A nanobody against a PqqD family peptide modification chaperone from Metabacillus

Target sequence: MINKKPVLDYLINIKKAGKDTYLIRGRESWVLNDVAEEVCMLATGKNTVGEMSKLISTKFNEKENVVQDDIKDLLLYFERENIIKF

Starting nanobody (VHH) sequence: DVQLVESGGGLVHPGGSLRLSCAASGRTYRILMIGWFRQAPGKDREFVAAILWRSGIAYYADSVQGRFTISRDNDKNSVYLQMNSLKPEDTAVYYCAALVGVRVSLALEDYNYWGRGTQVTVSS

Co-folded model of the target and the binder:
Amino acid sequence: MINKKPVLDYLINIKKAGKDTYLIRGRESWVLNDVAEEVCMLATGKNTVGEMSKLISTKFNEKENVVQDDIKDLLLYFERENIIKF
Amino acid sequence: DVQLVESGGGLVHPGGSLRLSCAASGRTYRILMIGWFRQAPGKDREFVAAILWRSGIAYYADSVQGRFTISRDNDKNSVYLQMNSLKPEDTAVYYCAALVGVRVSLALEDYNYWGRGTQVTVSS
Repeated sequence: MINKKPVLDYLINIKKAGKDTYLIRGRESWVLNDVAEEVCMLATGKNTVGEMSKLISTKFNEKENVVQDDIKDLLLYFERENIIKF
Repeated sequence: DVQLVESGGGLVHPGGSLRLSCAASGRTYRILMIGWFRQAPGKDREFVAAILWRSGIAYYADSVQGRFTISRDNDKNSVYLQMNSLKPEDTAVYYCAALVGVRVSLALEDYNYWGRGTQVTVSS
């Protein structure tokens, strides 16, 4: 997965409401935590999972391999829900 | 992982107040919600209050609405439960819990990380 370039499904709308960020698809919604928001902003088809891991780990001042494991888990959930495509 | 440490429990008289604290550490960027749950002797653990980590939108059980206030200190990765007008039925061990992910829930089975608890006793 590390060399794949995930992209948000085109049916997903990102909406900000107050300080929360939501993913909206029809009647379904998800509320993004801090790492999930960063992943969604980078899921443009232009960034590999490895590149995301570097950028996000720097932002959170955390070890890259730890952040990469968190991102992989999140991306597997998002793929299962058809939120992203690889 | 996320670590949670509760503090602020104690003994108070009916009508008194206590403020509980929950200090979060570790991979806090995964937190969606922090919740407070309580367990009285011989009873099941029950929802008390929860707060969205980023926005501070709060949720309360009916039994504590208007008496308890949950809040978050953005600078300290801490969540507080201000408990006013305490009653003997509020006596319990209070647990802080973290829900990680992207789906909001008030159900205790959806919370991933738990503190060890702090005792609150309301007695004459």

The site comprised a strand and loop of the target (Trp30 to Asn33), helical residues including Asp34, Val35, Glu37, Phe60, Asp70 and Tyr77, and Asp20 on another strand. All three of the nanobody's binding loops, CDR1, CDR2 and CDR3, reached this mixed acidic and hydrophobic surface. Residues are numbered sequentially along each chain, not by an antibody scheme. Every structure and binding effect described here was computed, not measured. Each variant was made from, and compared with, the working design, meaning the best one up to that point.

1. R54M+V102L was predicted to bind more weakly than the starting design. In CDR2, Arg54 had formed salt bridges with target Asp34 and Glu37 and a hydrogen bond to the backbone of target Leu32, none of which the uncharged methionine replaced. In CDR3, Leu102 reached target Ala36 and Phe78 but gave up packing against target Val31, and neighboring contacts loosened. The lost charge pairing was a plausible cause, though it was not isolated.

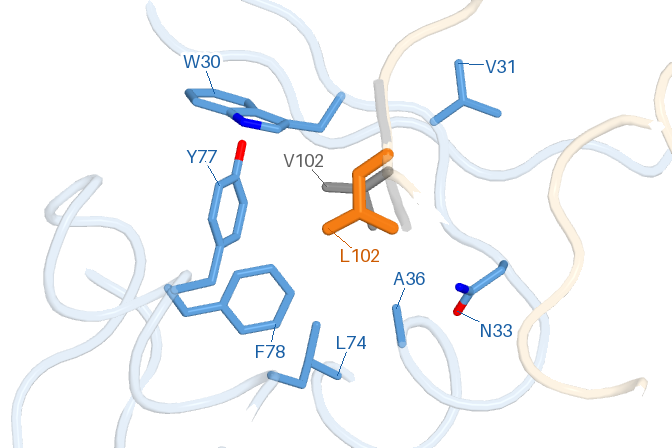
V102L beside target Trp30, Val31, Tyr77 and Phe78, with the old side chain in gray, the new one in orange and target residues in blue. Dashes in these pictures mark polar contacts in a single prediction; the discussion ignores those that don't recur across predictions.

2. M33E+A58T+G101S was strongly disfavored by the calculation, which found no reliable binding pose. The binder's Met33 and Ala58 had made no lasting contact with the target, whereas Gly101 in CDR3 had hydrogen-bonded through its backbone to target Asn33. A side chain at 101 may have crowded that close approach, or the other mutations may have disturbed the loops.

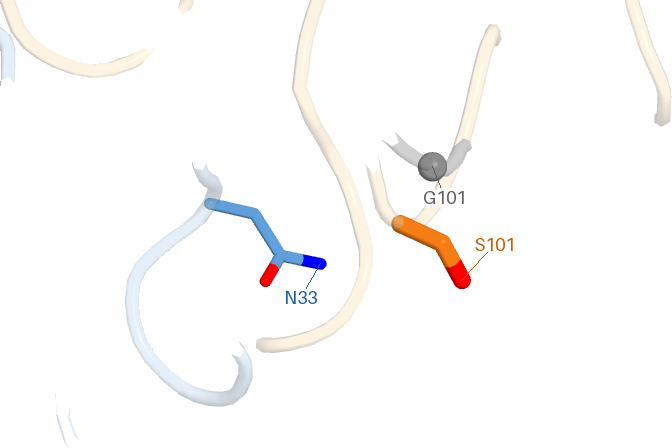
G101S next to target Asn33.

3. The calculation disfavored Y29A+R103I. Tyr29 in CDR1 had packed against target Val35, Phe60 and Asp70 and hydrogen-bonded to Asp70. Alanine kept the backbone hydrogen bonds to target Asp34 and Val35, but packed only against Phe60. In CDR3, Ile103 traded the arginine's contacts with target Ser29 and Trp30 for packing on Tyr77. A new salt bridge from binder Arg27 to target Glu62 apparently did not compensate.

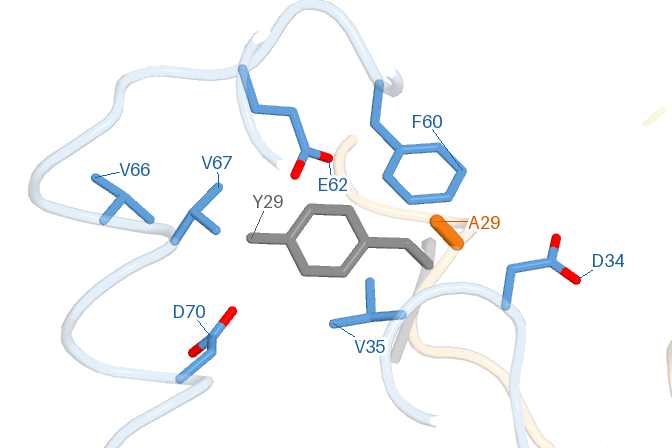
Y29A among target Asp34, Val35, Phe60 and Asp70.

4. Y29I+V102A was predicted to bind much more weakly, and no convincing complex emerged. Isoleucine lacked the ring and hydroxyl of Tyr29, while alanine offered less surface than Val102 had laid against target Trp30, Val31, Leu32 and Tyr77. Weakening both patches at once may have left too little to hold the binder in place.

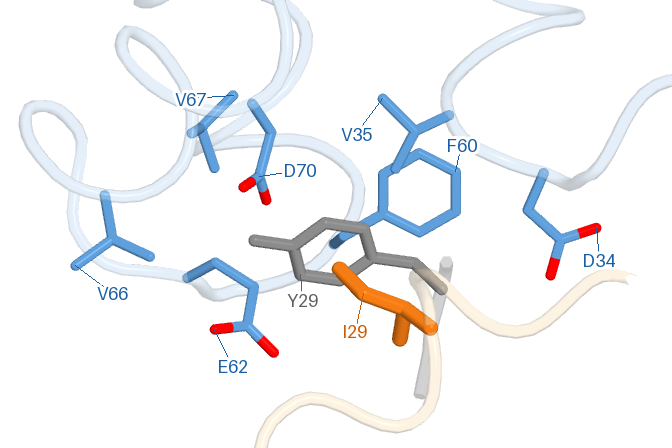
Y29I with target Val35, Phe60 and Asp70.

5. Y29E+S55A+V102W was heavily disfavored and could not be placed on the target with confidence. Glutamate at 29 would have brought a negative charge toward target Asp70, and alanine could not reproduce the hydrogen bond from Ser55 in CDR2 to target Asp20. Tryptophan may also have been too bulky for the space around binder position 102.

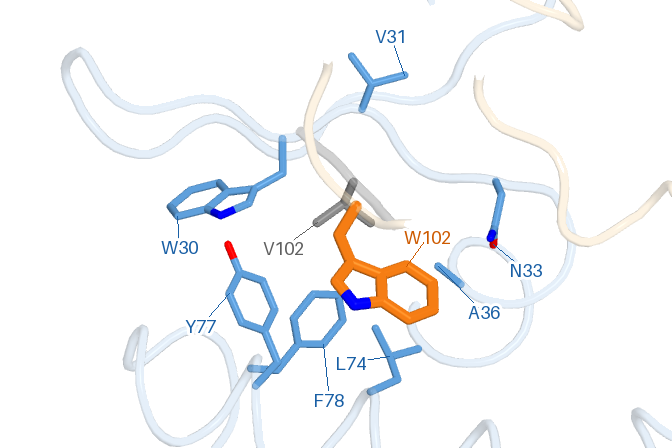
V102W near target Trp30, Val31, Leu74, Tyr77 and Phe78.

6. I57T+A107R was predicted to bind more tightly and became the working design. Position 57 in CDR2 only grazed target Asp20 with either side chain, and position 107 in CDR3 made no persistent contact before or after. The contacts therefore did not explain the gain, although added positive charge might have suited the acidic site.

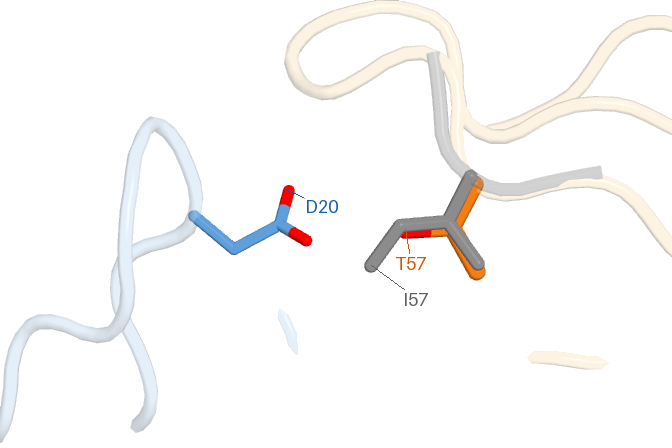
I57T beside target Asp20.

7. Against this new working design, R27L+Y29M+L52Q was strongly disfavored. In CDR1, Leu27 packed on target Glu62 and Val66 but forfeited the arginine's salt bridge to Asp70. Met29 retained the backbone bonds and the packing on target Val35 and Phe60, yet lost the hydrogen bond to that same aspartate. Gln52 in CDR2 gained a hydrogen bond to target Asp20, which seemingly could not offset the losses at Asp70.

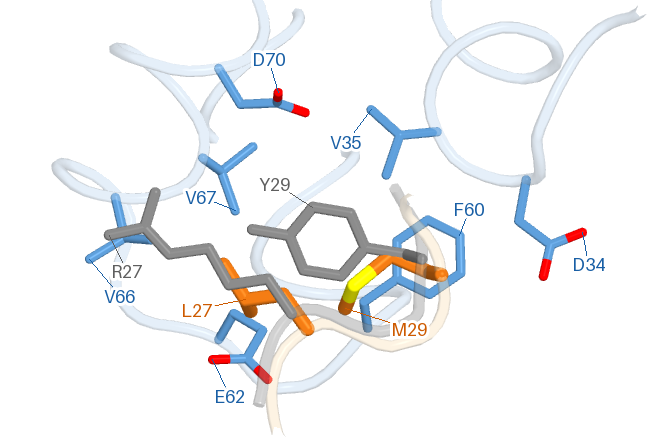
Y29M and R27L with target Val35, Phe60, Glu62, Val66 and Asp70.

8. Much weaker binding was predicted for Y29F+I31F+S55T. Phe29, a tyrosine without its hydroxyl, lost the hydrogen bond to target Asp70, the packing on Phe60 and the backbone bonds to Asp34 and Val35. Phe31 in CDR1 merely brushed target Asn33, as isoleucine had, and Thr55 preserved the bond to target Asp20 while adding some packing. The hydroxyl may have helped to seat CDR1, although the accompanying mutations left this uncertain.

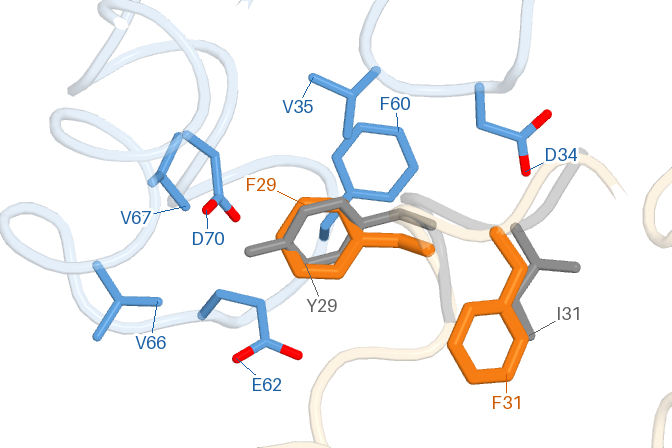
Y29F and I31F with target Asp34, Val35, Phe60, Glu62 and Asp70.

9. R27H+V102L+R103V was favored by the calculation and was carried forward. His27 replaced the salt bridge to target Asp70 with a hydrogen bond, and Leu102 extended its packing to target Ala36. Val103 lay only lightly against target Trp30 and Tyr77, without the arginine's bond to the Ser29 backbone. Binder Tyr29 gained packing on target Glu62, while binder Gly101 and Val104 lost their contacts. These exchanges did not clearly account for the gain, but its inclusion of Leu102 suggested that R54M had been the costlier mutation in variant 1.

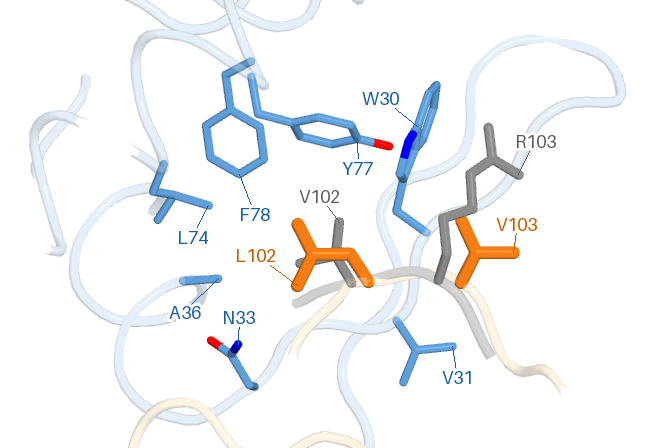
V102L and R103V with target Trp30, Val31, Ala36, Tyr77 and Phe78.

10. R54E+S55K+T57R was predicted to bind far more weakly, with no dependable pose. Glu54 would have faced target Asp34 and Glu37 with a like charge where arginine had formed salt bridges. Lys55 and Arg57 added positive charge at positions near target Asp20 but did not rescue the variant, which suggested that the placement of a charge mattered more than the loop's total.

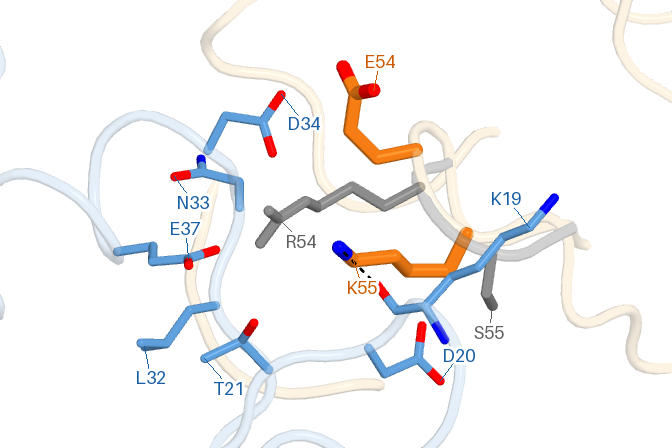
R54E and S55K with target Lys19, Asp20, Asp34 and Glu37.

11. The calculation favored H27R+I31H+L102V, which became the working design. Arg27 restored the salt bridge to target Asp70. Val102 no longer reached target Ala36 or Phe78, but the Gly101 hydrogen bond to target Asn33 and the Val104 packing on target Val31 both returned, perhaps because valine let CDR3 lie closer to the strand. His31 made only glancing contact with target Asn33. With positions 27 and 102 reverted, this design differed from variant 6 only by I31H and R103V, so that pair was together responsible for its lead over that variant.

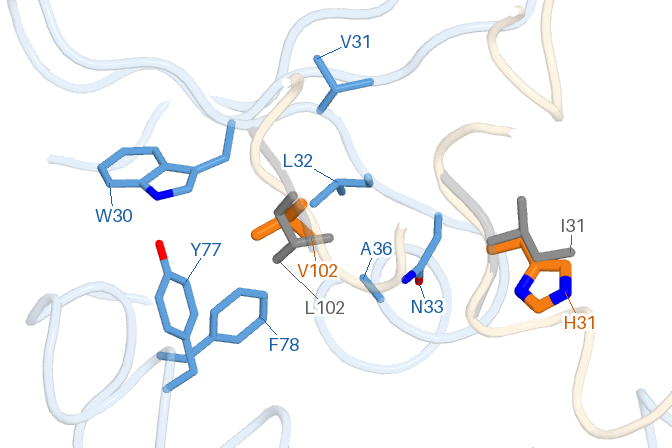
L102V and I31H with target Trp30, Val31, Leu32, Asn33 and Tyr77.

12. R27S+Y29L+S55N was strongly disfavored and yielded no trustworthy complex. In the working design, Tyr29 packed against target Val35, Phe60, Glu62, Val67 and Asp70. Leucine could not hydrogen-bond to Asp70, and the short, neutral Ser27 could not form a salt bridge with it. Whether Asn55 could still engage target Asp20 remained unknown.

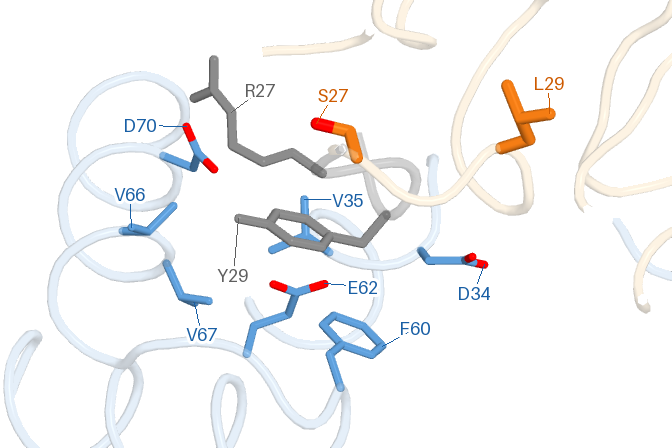
Y29L and R27S, superposed on the working design's pose, with target Val35, Phe60, Val66 and Asp70.

13. For Y29F+R30K+V103P, binding was predicted to be much weaker, and the pose was unresolved. The tyrosine hydroxyl was again removed. Lysine kept the charge of Arg30 in CDR1, which had packed on target Asp70 and bonded through its backbone to target Asn33. Proline may have distorted CDR3 just beside the backbone pairing of Val102 with target Val31.

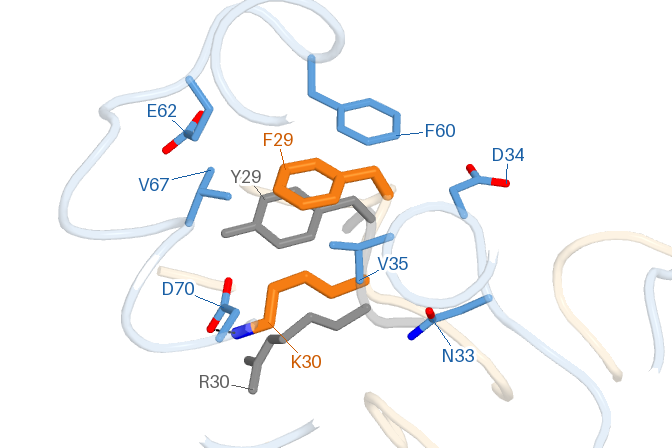
Y29F and R30K with target Asn33, Val35, Phe60 and Asp70.

14. R27K+L32G+G101L was heavily disfavored, with no credible placement on the target. Lys27 could in principle still have paired with target Asp70, but glycine removed the packing of binder Leu32, in CDR1, on target Val31. Leucine at 101 added bulk where the backbone approached target Asn33, and crowding there would also have fitted the result with serine in variant 2.

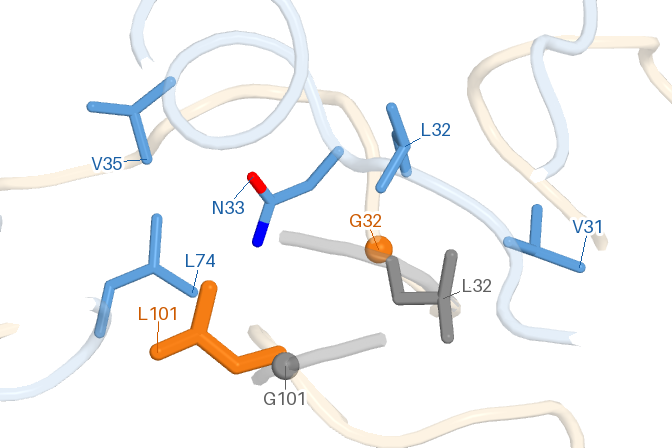
G101L and L32G, overlaid on the working design's pose, with target Val31, Leu32 and Asn33.

15. Y29E+V103L was predicted to bind far more weakly. Glu29 kept the backbone bonds and the packing on target Val35 and Phe60, but lost contact with Glu62, Val67 and Asp70, as might be expected of an acid among acids. Leu103 packed more fully on target Trp30 and Tyr77 than valine had, while binder Arg27, Arg54 and Val102 each lost some packing. As in variants 3 and 7, the backbone bonds at 29 were apparently not enough.

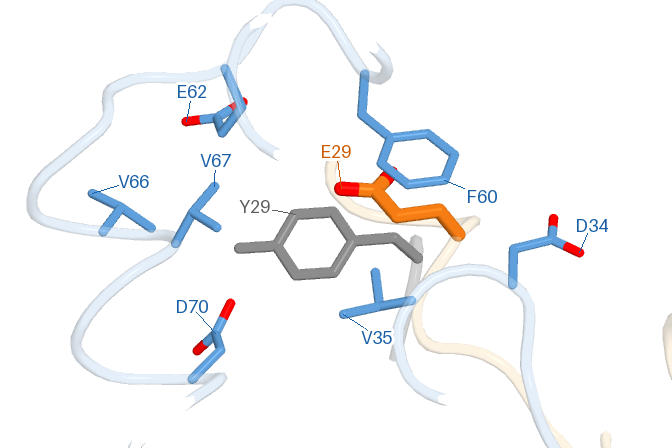
Y29E with target Val35, Phe60, Glu62, Val67 and Asp70.

16. The calculation strongly disfavored Y29D+L32V and settled on no reliable pose. Aspartate placed a short, negative side chain where the tyrosine ring had lain between hydrophobic and acidic target residues. Valine at binder position 32 may also have fallen short of target Val31.

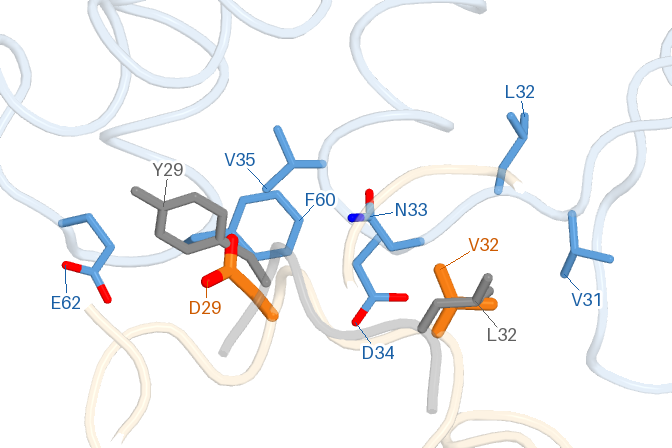
Y29D and L32V with target Val31, Asp34, Val35, Phe60 and Glu62.

17. R27Y+Y29K+R30E was predicted to bind much more weakly, and its position on the target was uncertain. All three original side chains had contacted target Asp70. Tyr27 removed a positive charge there and Glu30 introduced a negative one. Lys29 offered a complementary charge, but probably could not reproduce the packing of a flat ring.

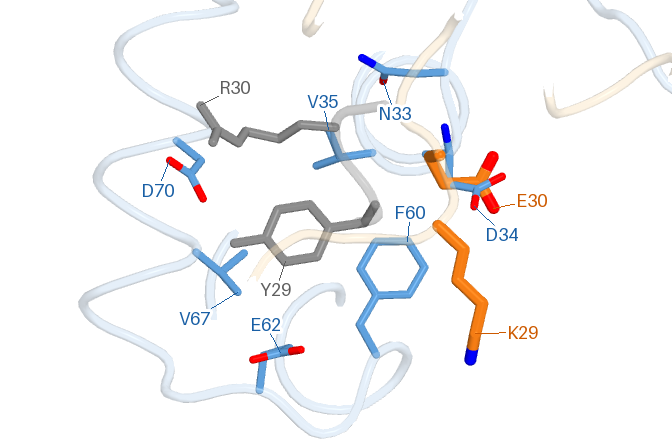
Y29K and R30E, laid onto the working design's pose, with target Asn33, Val35, Phe60 and Asp70.

18. H31I+V103R+R107A was strongly disfavored. It returned the binder to the starting sequence apart from Thr57. Ile31 still only skimmed target Asn33, Arg103 packed on target Trp30, and Ala107 had no lasting contact. Elsewhere, Tyr29 lost its packing on target Glu62 and Val67, and Arg30 its packing on target Asp70. His31, Val103 and Arg107 thus appeared to help as a group, possibly by influencing how the loops sat, though their separate shares were unknown.

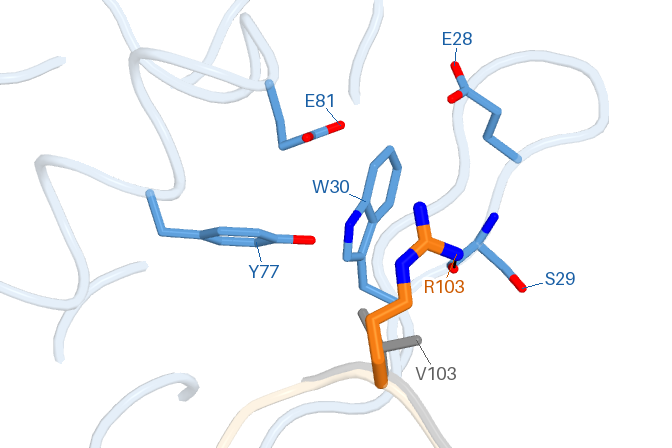
V103R with target Glu28, Ser29, Trp30, Tyr77 and Glu81.

The best design overall was variant 11, which differed from the start by I31H+I57T+R103V+A107R. It had a confidently modelled interface and was predicted to bind much more tightly than the starting nanobody.

Final sequence: DVQLVESGGGLVHPGGSLRLSCAASGRTYRHLMIGWFRQAPGKDREFVAAILWRSGTAYYADSVQGRFTISRDNDKNSVYLQMNSLKPEDTAVYYCAALVGVVVSLRLEDYNYWGRGTQVTVSS

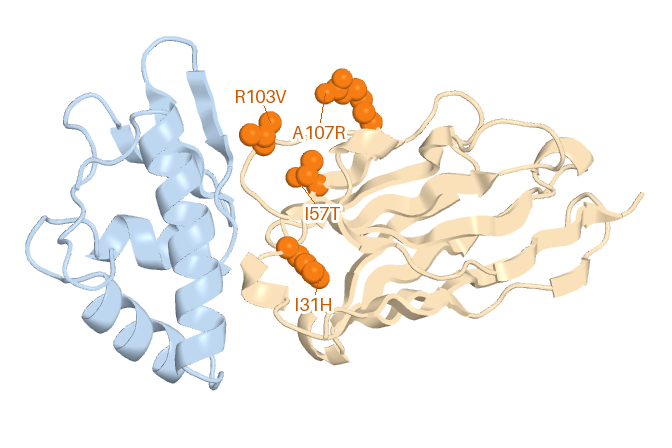
The whole final complex, with the target in pale blue, the binder in pale orange and the side chains that differ from the start as orange spheres.

The predictions favored a binder that kept its central contacts and changed at their edges. In CDR1, they favored Tyr29, with its ring against target Val35 and Phe60 and its hydroxyl available to Asp70, flanked by Arg27 and Arg30 at the same aspartate. Histidine was tolerated at 27, and binder Leu32 supplied packing on target Val31. In CDR2, they favored positive Arg54 facing target Asp34 and Glu37, with Ser55 hydrogen-bonded to target Asp20. In CDR3, they favored glycine at 101 and a medium-sized aliphatic residue at 102, valine in the best design, packed against target Trp30, Leu32 and Tyr77 and paired with the Val31 backbone. The peripheral set of His31, Thr57, Val103 and Arg107 was preferred for reasons that direct contacts did not reveal.

On these predictions, the changes to avoid were any replacement of Tyr29, acidic residues at binder positions 29, 30 or 54, loss of the charge at 54, a side chain at 101, a smaller residue at 32, and alanine or tryptophan at 102. Because every variant combined mutations, these preferences were inferred from recurring patterns and modelled contacts rather than established one residue at a time.